Designing a minibinder against UPF0342 protein FN960_15080

The target, UPF0342 protein FN960_15080 from Bacillaceae: MAQLQEKAQELKEALATSEEFKSLQSLHQQIEEDDIAKKMLDNFRQLQLELQQKQMQGVQISEEEAQKAQQQFELVQQHDLISQLMEAEQKLSVIIGDINKIITEPLEEIYGNPDQEQN

The starting binder, 92 residues long: SPNLSPEEEKELERKLKKAAKVIRETLAKYMGMPPEETEKIAKTFVRLYKNEGKSIFEAFQEIAAKYAYLIPNFQYIIFLIFIKTIIIFKRN

The two are predicted to dock like this:
């Protein structure tokens, strides 16, 4: 128990000091200081939350709402700082995915992956 | 579905192929996901929607939950794919 927690704490510290994490932190700070980028990203995230909440309540998303959401994503992605943020998030997600694959490998060796979604 | 005509079935298969393509391409582009994993997710969507009768929303909610710790913090990419899929199914 204590050894596992100690190793997990060491992993957390390695991640937090990594260049990929530092790049993400820097881009978030740059966006916070750029009123246009911040507003664009906040508006998109708020739209995402609103549509997700409507779906959870059983309210269908209209084609007009879906089209607007797609157009807003395309605008947001074209912004230099936001596209850099998305790229940084992608790089970090790969790292976290690799870590998760490593730590779950012993369980997969015991149980296998019979429920993986393959035809 | 039990009430689909042959033309409706062909239309459904076309929409499912377009959705699977959007899933694979969007995950590869924005998440760097390898083809083996993107194909698995695309097949999962088709199974949930076509074989298990899930709504488009329910299918992507299950995908997001199932793959959350493999691809943390990028729920907006799954949302984008969901939105593109809604558009595919609402258009001809």
């Amino acid at each position: 128990m204590a050894q596992l927690q100690e190793k997990a704490q060491e992993l957390k510290e390695a991640l937090a000091t990594s260049e990929e994490f530092k790049s993400l932190q820097s881009l978030h700070q740059q966006i916070e200081e750029d009123d246009i980028a911040k507003k664009m990203l906040d508006n998109f995230r708020q739209l995402q939350l609103e549509l997700q909440q409507k779906q959870m309540q059983g309210v269908q998303i209209s084609e007009e709402e879906a089209q607007k959401a797609q157009q807003q994503f395309e605008l947001v992605q074209q912004h230099d700082l936001i596209s850099q943020l998305m790229e940084a998030e992608q790089k970090l997600s790969v790292i976290i995915g690799d870590i998760n694959k490593i730590i779950t490998e012993p369980l997969e060796e015991i149980y296998g992956n019979p429920d993986q979604e393959q035809n | 579905s039990p009430n689909l005509s042959p033309e409706e079935e062909k239309e459904l298969e076309r929409k499912l192929k377009k959705a699977a393509k959007v899933i694979r391409e969007t995950l590869a582009k924005y998440m760097g996901m390898p083809p083996e994993e993107t194909e698995k997710i695309a097949k999962t969507f088709v199974r949930l929607y076509k074989n298990e009768g899930k709504s488009i929303f329910e299918a992507f909610q299950e995908i997001a939950a199932k793959y959350a710790y493999l691809i943390p913090n990028f729920q907006y990419i799954i949302f984008l794919i969901f939105i593109k899929t809604i558009i595919i199914f609402k258009r001809n």

The site is mostly helical, with the target's nonpolar Phe44, Leu51, Ala66, Ala69, Phe73 and Met86 set among glutamines and glutamates. The binder lays its fourth helix along this surface, and its other helices add scattered contacts. Every structure and effect described here comes from a computer prediction, not a measurement.

1. What follows from changing tyrosine 30 to arginine, in the binder's first helix? The tyrosine rests against the target's Phe73 and Gln77. The design ranks about level with the start, which stays the running best. Its placement on the target is uncertain, so we cannot say what the arginine touches.

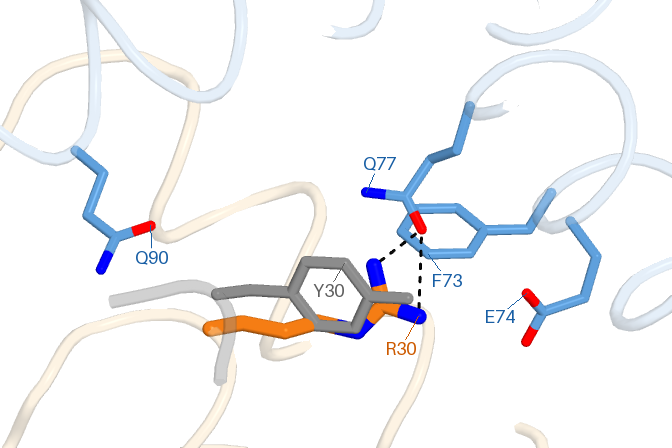
Tyrosine 30 (gray, as for all old side chains) to arginine (orange, as for new ones), with target Phe73, Glu74, Gln77 and Gln90 in blue. The close-ups each come from a single predicted structure, whose polar contacts are dashed; the discussion ignores those that don't recur across predictions.

2. What about tyrosine 69 to histidine together with isoleucine 83 to valine? The tyrosine, in the third helix, meets target Asn100, and the isoleucine, in the fourth, covers target Ala66, Ala69 and Gln70. The calculation shows no real preference, and neither change is kept. No dependable arrangement emerges to explain why.

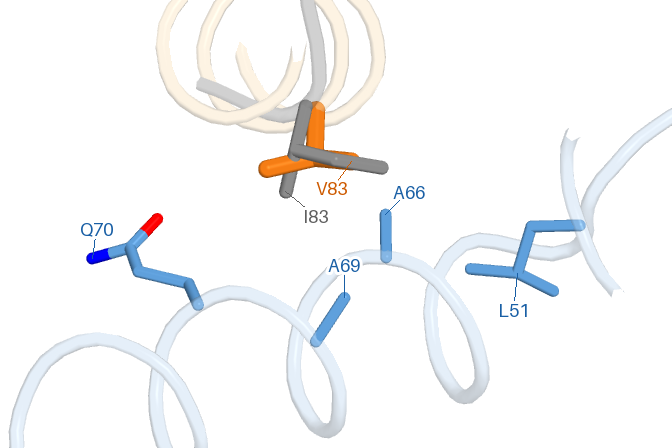
Isoleucine 83 to valine, with target Leu51, Ala66, Ala69 and Gln70.

3. Does lysine 43 to isoleucine matter, at a second-helix position with no lasting target contact? The ranking hardly moves, and the start stands. Isoleucine finds no regular partner either. Elsewhere, binder Tyr76 gains packing and a hydrogen bond with target Arg45, to no evident benefit.

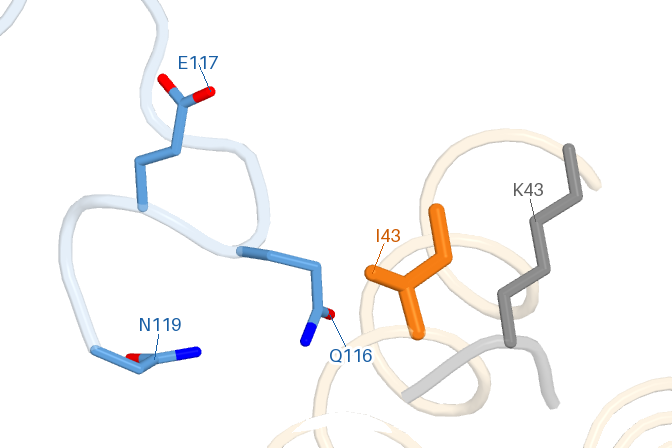
Lysine 43 to isoleucine, with target Gln116, Glu117 and Asn119.

4. How does arginine 47 to lysine fare, a turn along the same helix, where the arginine grazes target Glu117? Predicted binding is essentially unchanged, and arginine stays. Lysine brushes target Gln118 instead, so one peripheral positive charge seems to serve as well as another.

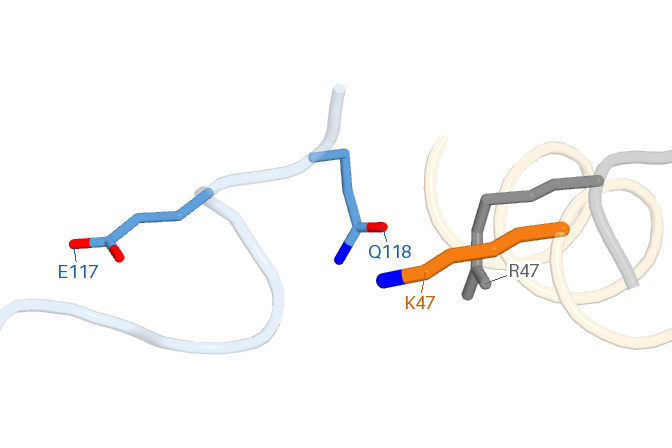
Arginine 47 to lysine, with target Glu117 and Gln118.

5. What does isoleucine 87 to serine do? This fourth-helix isoleucine lies against the target's Ala66, Gln67 and Gln70. The design ranks worse and is dropped. It cannot be placed reliably, but a small polar serine probably leaves bare a surface that the isoleucine covers.

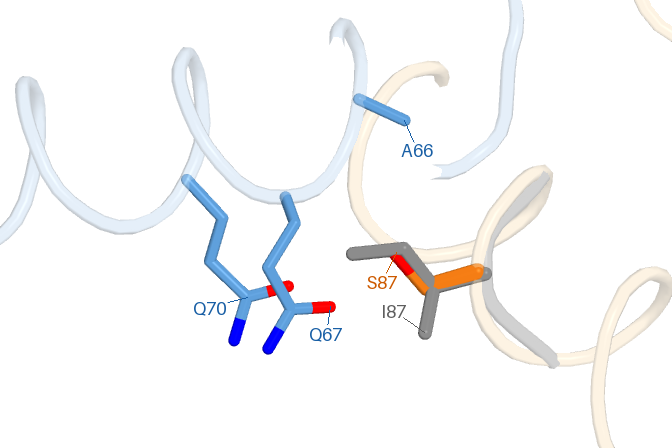
Isoleucine 87 to serine, laid onto the earlier design's pose, with target Ala66, Gln67 and Gln70.

6. What if we combine glycine 32 to serine, phenylalanine 57 to serine, phenylalanine 74 to lysine and phenylalanine 82 to histidine? Gly32, in a loop, skims target Gln90, and Phe74 has no consistent contact. Phe57 meets target Gln55 and Met56, while Phe82 meets target Gln55 and Ile61. The calculation disfavors the set, which is discarded. The complex is uncertain; losing nonpolar packing around target Gln55 is plausible, but no single change can be blamed.

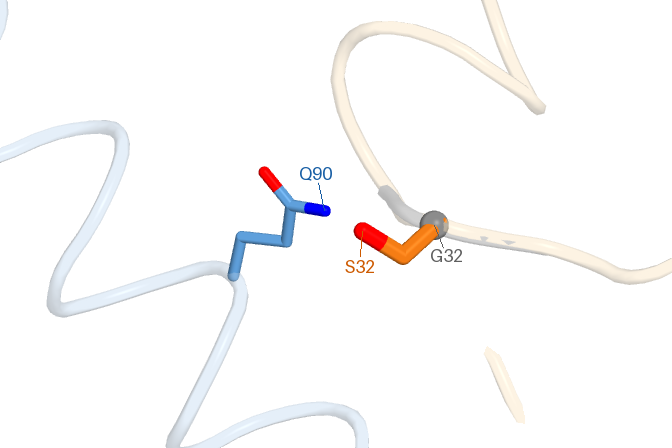
Glycine 32 to serine, laid onto the earlier design's pose, with target Gln90.

7. What comes of leucine 70 to methionine with lysine 90 to serine? The leucine lightly touches target Ser93 and Gly97, and the lysine leans on target Ser62 and Glu63. This design roughly ties with the start and is not kept. Methionine still grazes Ser93 and serine still meets Glu63, which may be enough to preserve the fit.

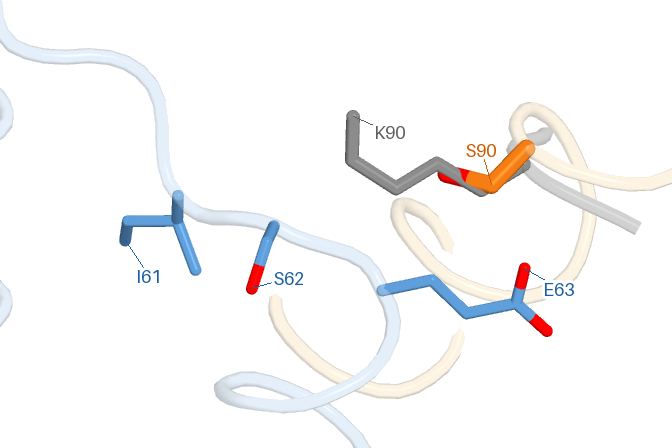
Lysine 90 to serine, with target Ile61, Ser62 and Glu63.

8. How about tyrosine 76 to arginine, where the fourth helix sets a ring against target Met86? The design ranks far better and becomes the running best. Arg76 forms a salt bridge with target Glu89, while binder Phe79 gains target Gln52 and loses Ala69. The likely reason is charge: a long, positive side chain can pair with an acidic group as neutral tyrosine cannot.

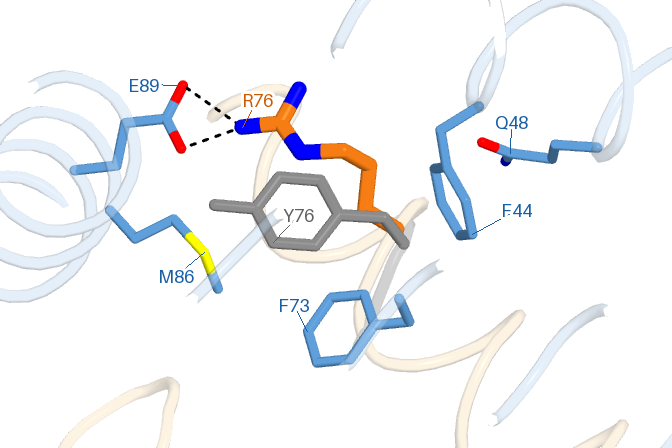
Tyrosine 76 to arginine, with target Phe44, Gln48, Phe73, Met86 and Glu89.

9. With Arg76 in place, what follows from arginine 47 to threonine, leucine 80 to methionine, phenylalanine 82 to methionine and isoleucine 83 to leucine? Arg47 has no regular partner here. Leu80 meets target Phe73, Phe82 meets target Gln55 and Ile61, and Ile83 covers target Ala66, Ala69 and Gln70. The combination is predicted to impair binding greatly and is dropped. No trustworthy placement results. The three packing positions all stay nonpolar, which suggests that shape matters too, though the changes cannot be separated.

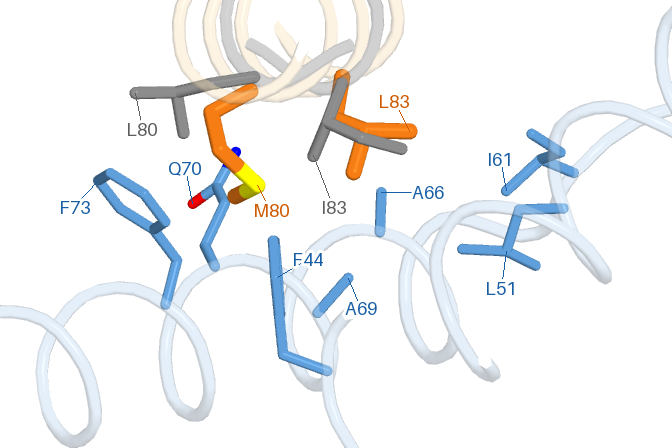
Isoleucine 83 to leucine and leucine 80 to methionine, with target residues including Ala66, Ala69, Gln70 and Phe73.

10. What does isoleucine 83 to valine do alone, over the target's Ala66, Ala69 and Gln70? It makes little difference to the ranking, so the running best keeps isoleucine. Valine reaches the same partners, and binder Phe79 and Leu80 pick up target Ala69 and Gln70, respectively. Both side chains branch next to the backbone, and the extra carbon appears dispensable.

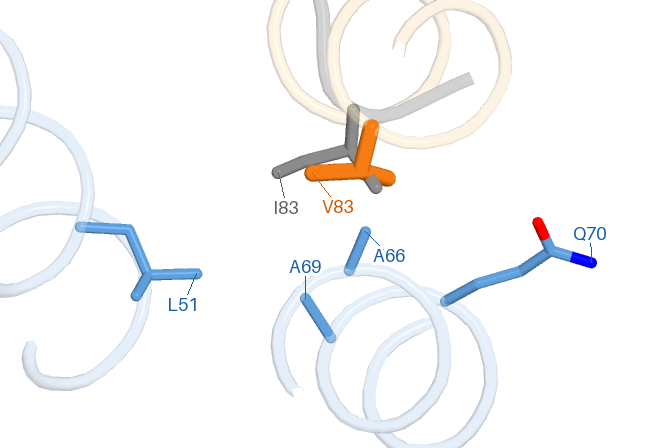
Isoleucine 83 to valine, with target Leu51, Ala66, Ala69 and Gln70.

11. Where do methionine 31 to asparagine, phenylalanine 57 to leucine, phenylalanine 79 to leucine and arginine 91 to lysine take us? Met31 skims target Gln90, Ser93 and Val94, and Phe57 meets target Gln55 and Met56. Phe79 nestles among target Phe44, Gln48, Leu51 and Gln52, while Arg91 forms a salt bridge with target Glu63. The design ranks far worse and is set aside. Its contacts are uncertain. Leucine may underfill the space around position 79, but any of the changes could contribute.

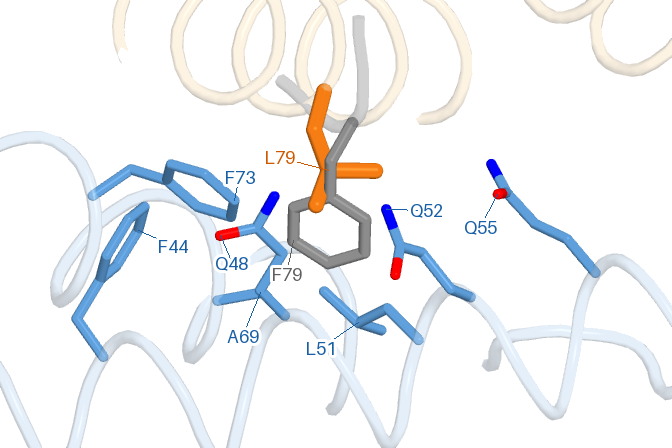
Phenylalanine 79 to leucine, with target residues including Phe44, Gln48, Leu51 and Gln52.

12. What if asparagine 73 to leucine accompanies isoleucine 83 to valine? Asn73, early in the fourth helix, touches target Glu89, and Ile83 covers target Ala66, Ala69 and Gln70. The calculation favors the pair, and both enter the running best. Leu73 spreads across target Met86, Glu89 and Gln90, Val83 keeps target Ala66 and Gln70, and binder Arg76 gains target Phe44. Since valine alone is neutral, the leucine probably supplies the gain, by covering the methionine and the carbon stems of its polar neighbors.

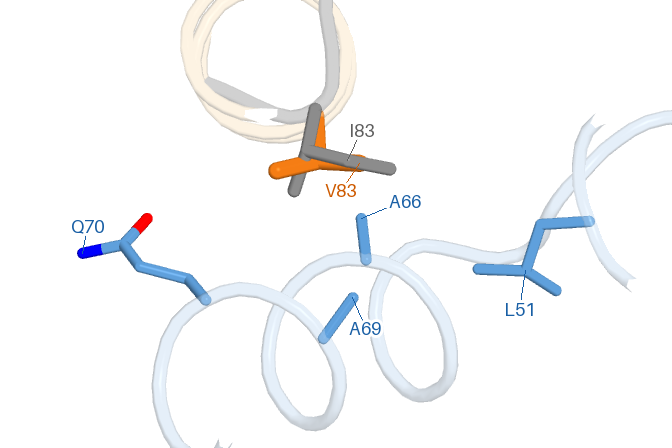
Isoleucine 83 to valine, with target Leu51, Ala66, Ala69 and Gln70.

13. How do glycine 32 to alanine, alanine 65 to lysine, phenylalanine 82 to tryptophan and threonine 85 to isoleucine fare together? Gly32 grazes target Gln90, Phe82 meets target Gln55 and Ile61, and the other two have no lasting contact. The set is predicted to improve binding, and all four are carried forward. Trp82 adds target Leu51 and Gln52 to the old ring's partners. Ala32 settles against target Gln90, which also hydrogen-bonds to the binder's backbone at Lys29 and Tyr30. Lys65 and Ile85 remain unengaged, so the broader ring and closer loop are likelier causes, though neither is isolated.

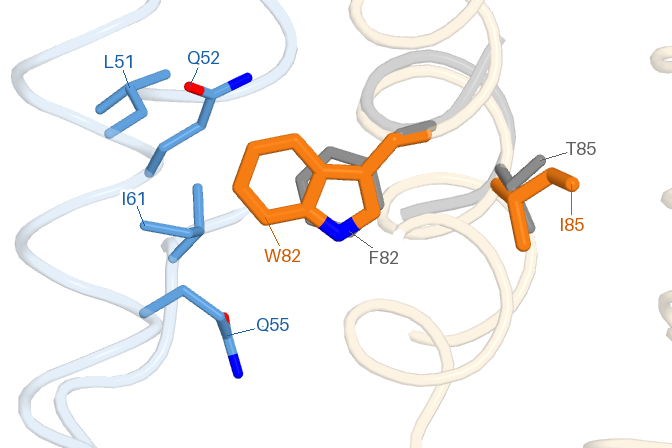
Phenylalanine 82 to tryptophan and threonine 85 to isoleucine, with target Leu51, Gln52, Gln55 and Ile61.

14. What about leucine 73 to glutamine with leucine 80 to glycine? Leu73 covers target Met86, Glu89 and Gln90, and Leu80 covers target Gln70 and Phe73. The pair is strongly disfavored by the calculation, so both leucines stay. Gln73 retains target Met86 and Glu89 and hydrogen-bonds to target Gln77 and, through backbone, Glu89, but Gly80 scarcely reaches target Phe73. Lost packing and glycine's tendency to loosen helices may outweigh the new bonds, although either change could be responsible.

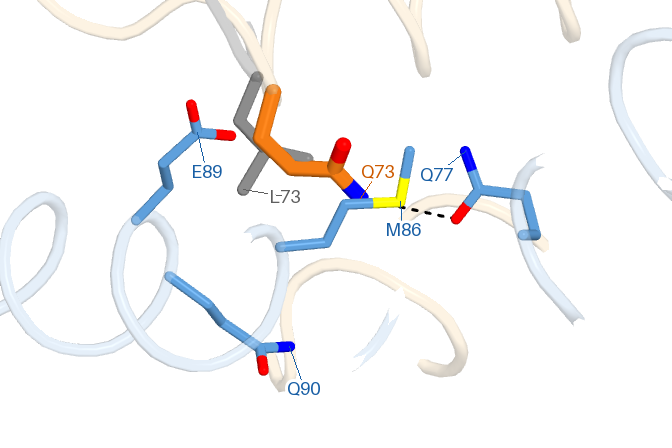
Leucine 73 to glutamine, with target Gln77, Met86, Glu89 and Gln90.

15. Does threonine 26 to alanine register, at a first-helix position without a consistent target partner? The design ranks about the same and is not adopted. Alanine is equally uninvolved, which probably explains the indifference, even though binder Leu80 slips off target Gln70.

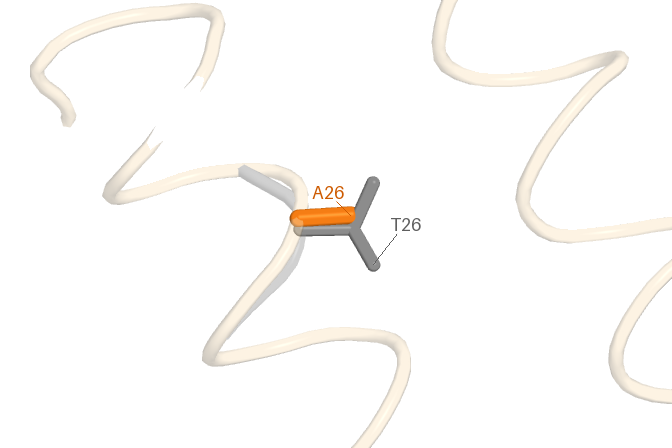
Threonine 26 to alanine, with no target residue close enough to draw.

16. What does lysine 84 to tyrosine do, where the fourth helix touches target Gln70? It is predicted to impair binding, and lysine stays. Tyrosine also meets Gln70, a partner that binder Val83 gains and Leu80 loses. These small shifts do not clearly explain the decline.

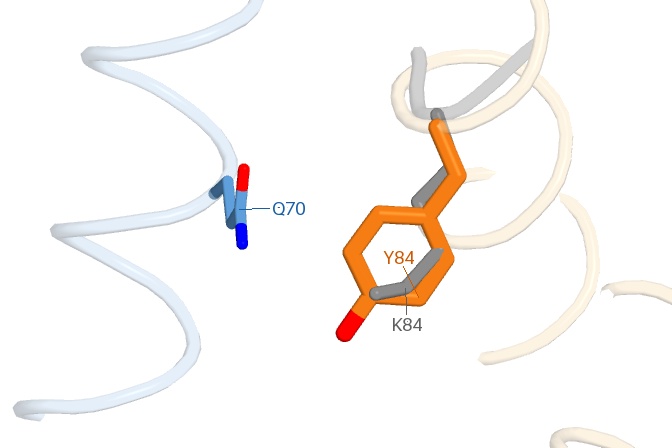
Lysine 84 to tyrosine, with target Gln70.

17. What comes of tyrosine 30 to serine, alanine 32 to leucine, proline 34 to histidine and leucine 80 to tyrosine? Tyr30 lies against target Phe73 and Met86, with its backbone bonded to target Gln90, which Ala32 also touches. Pro34 has no regular partner, and Leu80 meets target Gln70 and Phe73. The design ranks far worse and is discarded. With no reliable complex to inspect, we can only suspect a gap at position 30 or crowding at 32 or 80.

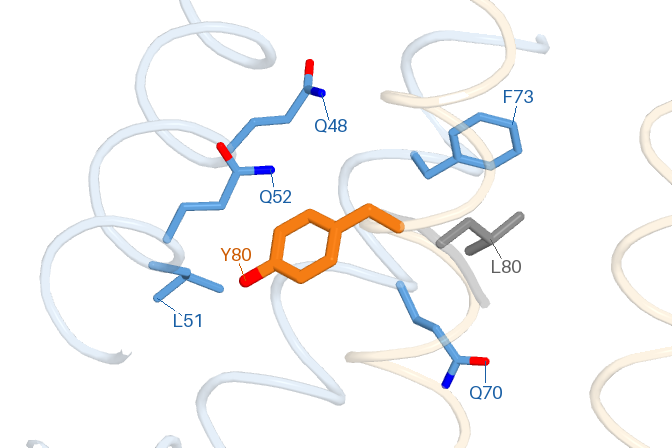
Leucine 80 to tyrosine, laid onto the earlier design's pose, with target residues including Gln70 and Phe73.

18. How about tyrosine 30 to methionine, lysine 43 to asparagine, phenylalanine 79 to glutamate and lysine 90 to threonine? Tyr30 has the partners just described, and Lys43 grazes target Asn119. Phe79 sits among target Phe44, Gln48, Leu51 and Ala69, while Lys90 meets target Ser62 and Glu63. The calculation heavily disfavors the set, and the running best stands. The binder's position is unresolved. Burying a negative charge in the largely nonpolar space around position 79 is a likely cost, but it is not tested alone.

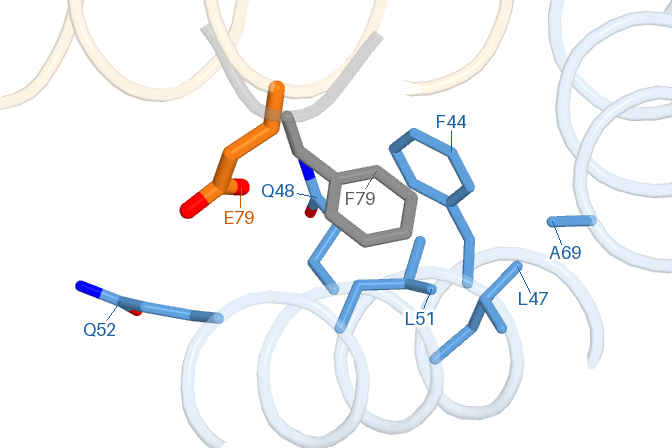
Phenylalanine 79 to glutamate, with target residues including Phe44, Gln48, Leu51 and Ala69.

19. What follows from isoleucine 71 to glycine, in the loop before the fourth helix? The isoleucine rests against the target's Glu89 and Leu92. The design ranks far better and becomes the running best. Glycine makes no lasting contact, but binder Glu37 gains a salt bridge with target Lys101, and binder Tyr69 gains packing and a hydrogen bond with target Asn100. Binder Lys29 loses its backbone bond to target Gln90. A smaller, more flexible loop residue may let the neighboring helices settle closer to the target.

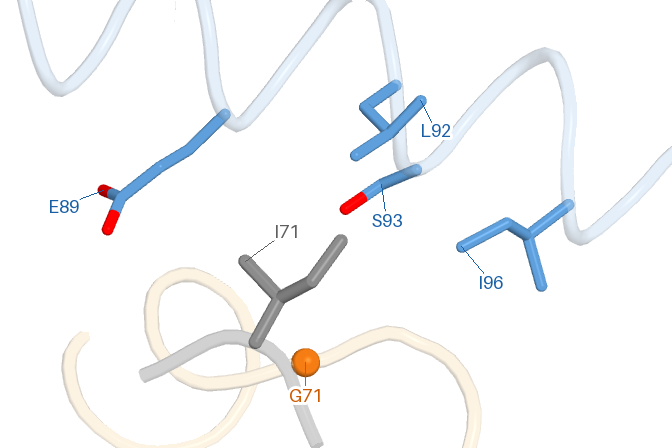
Isoleucine 71 to glycine, with target Glu89, Leu92, Ser93 and Ile96.

Design 19 is the best overall and ranks far better than the start: SPNLSPEEEKELERKLKKAAKVIRETLAKYMAMPPEETEKIAKTFVRLYKNEGKSIFEAFQEIAKKYAYLGPLFQRIIFLIWVKIIIIFKRN

It carries Ala32, Lys65, Gly71, Leu73, Arg76, Trp82, Val83 and Ile85, and its interface is predicted with confidence.

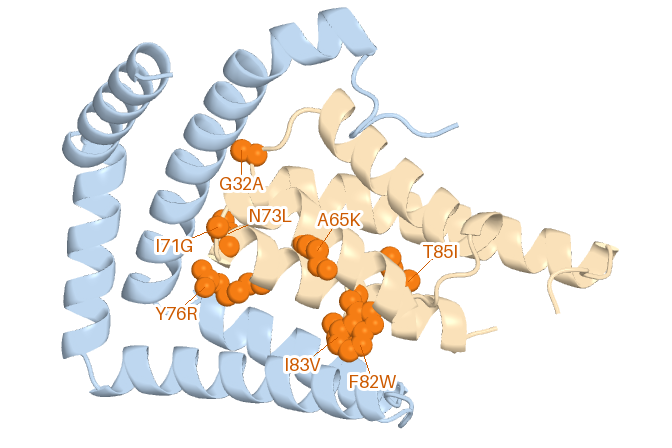
The whole final complex, with the target pale blue, the binder pale orange and side chains that differ from the start as orange spheres.

What, then, does this target want? The predictions favor a nonpolar face on the binder's fourth helix: leucine at 73 against target Met86, phenylalanine at 79 beside target Phe44 and Leu51, leucine at 80 on target Phe73, and a large aromatic at 82 near target Gln55 and Ile61. Valine or isoleucine at 83 and isoleucine at 87 cover the surface around target Ala66. The evidence for 79, 80 and 82 comes from combined changes and is less certain.

Around that face, the predictions favor arginine at 76, paired with target Glu89, and glycine at loop position 71, the two largest gains. The final model also pairs binder Glu37 with target Lys101 and binder Arg91 with target Glu63, while binder Tyr30 and Ala32 engage target Gln90. The predictions disfavor serine at 87, tyrosine at 84, and combinations that shrink the central packing residues or make them polar or charged.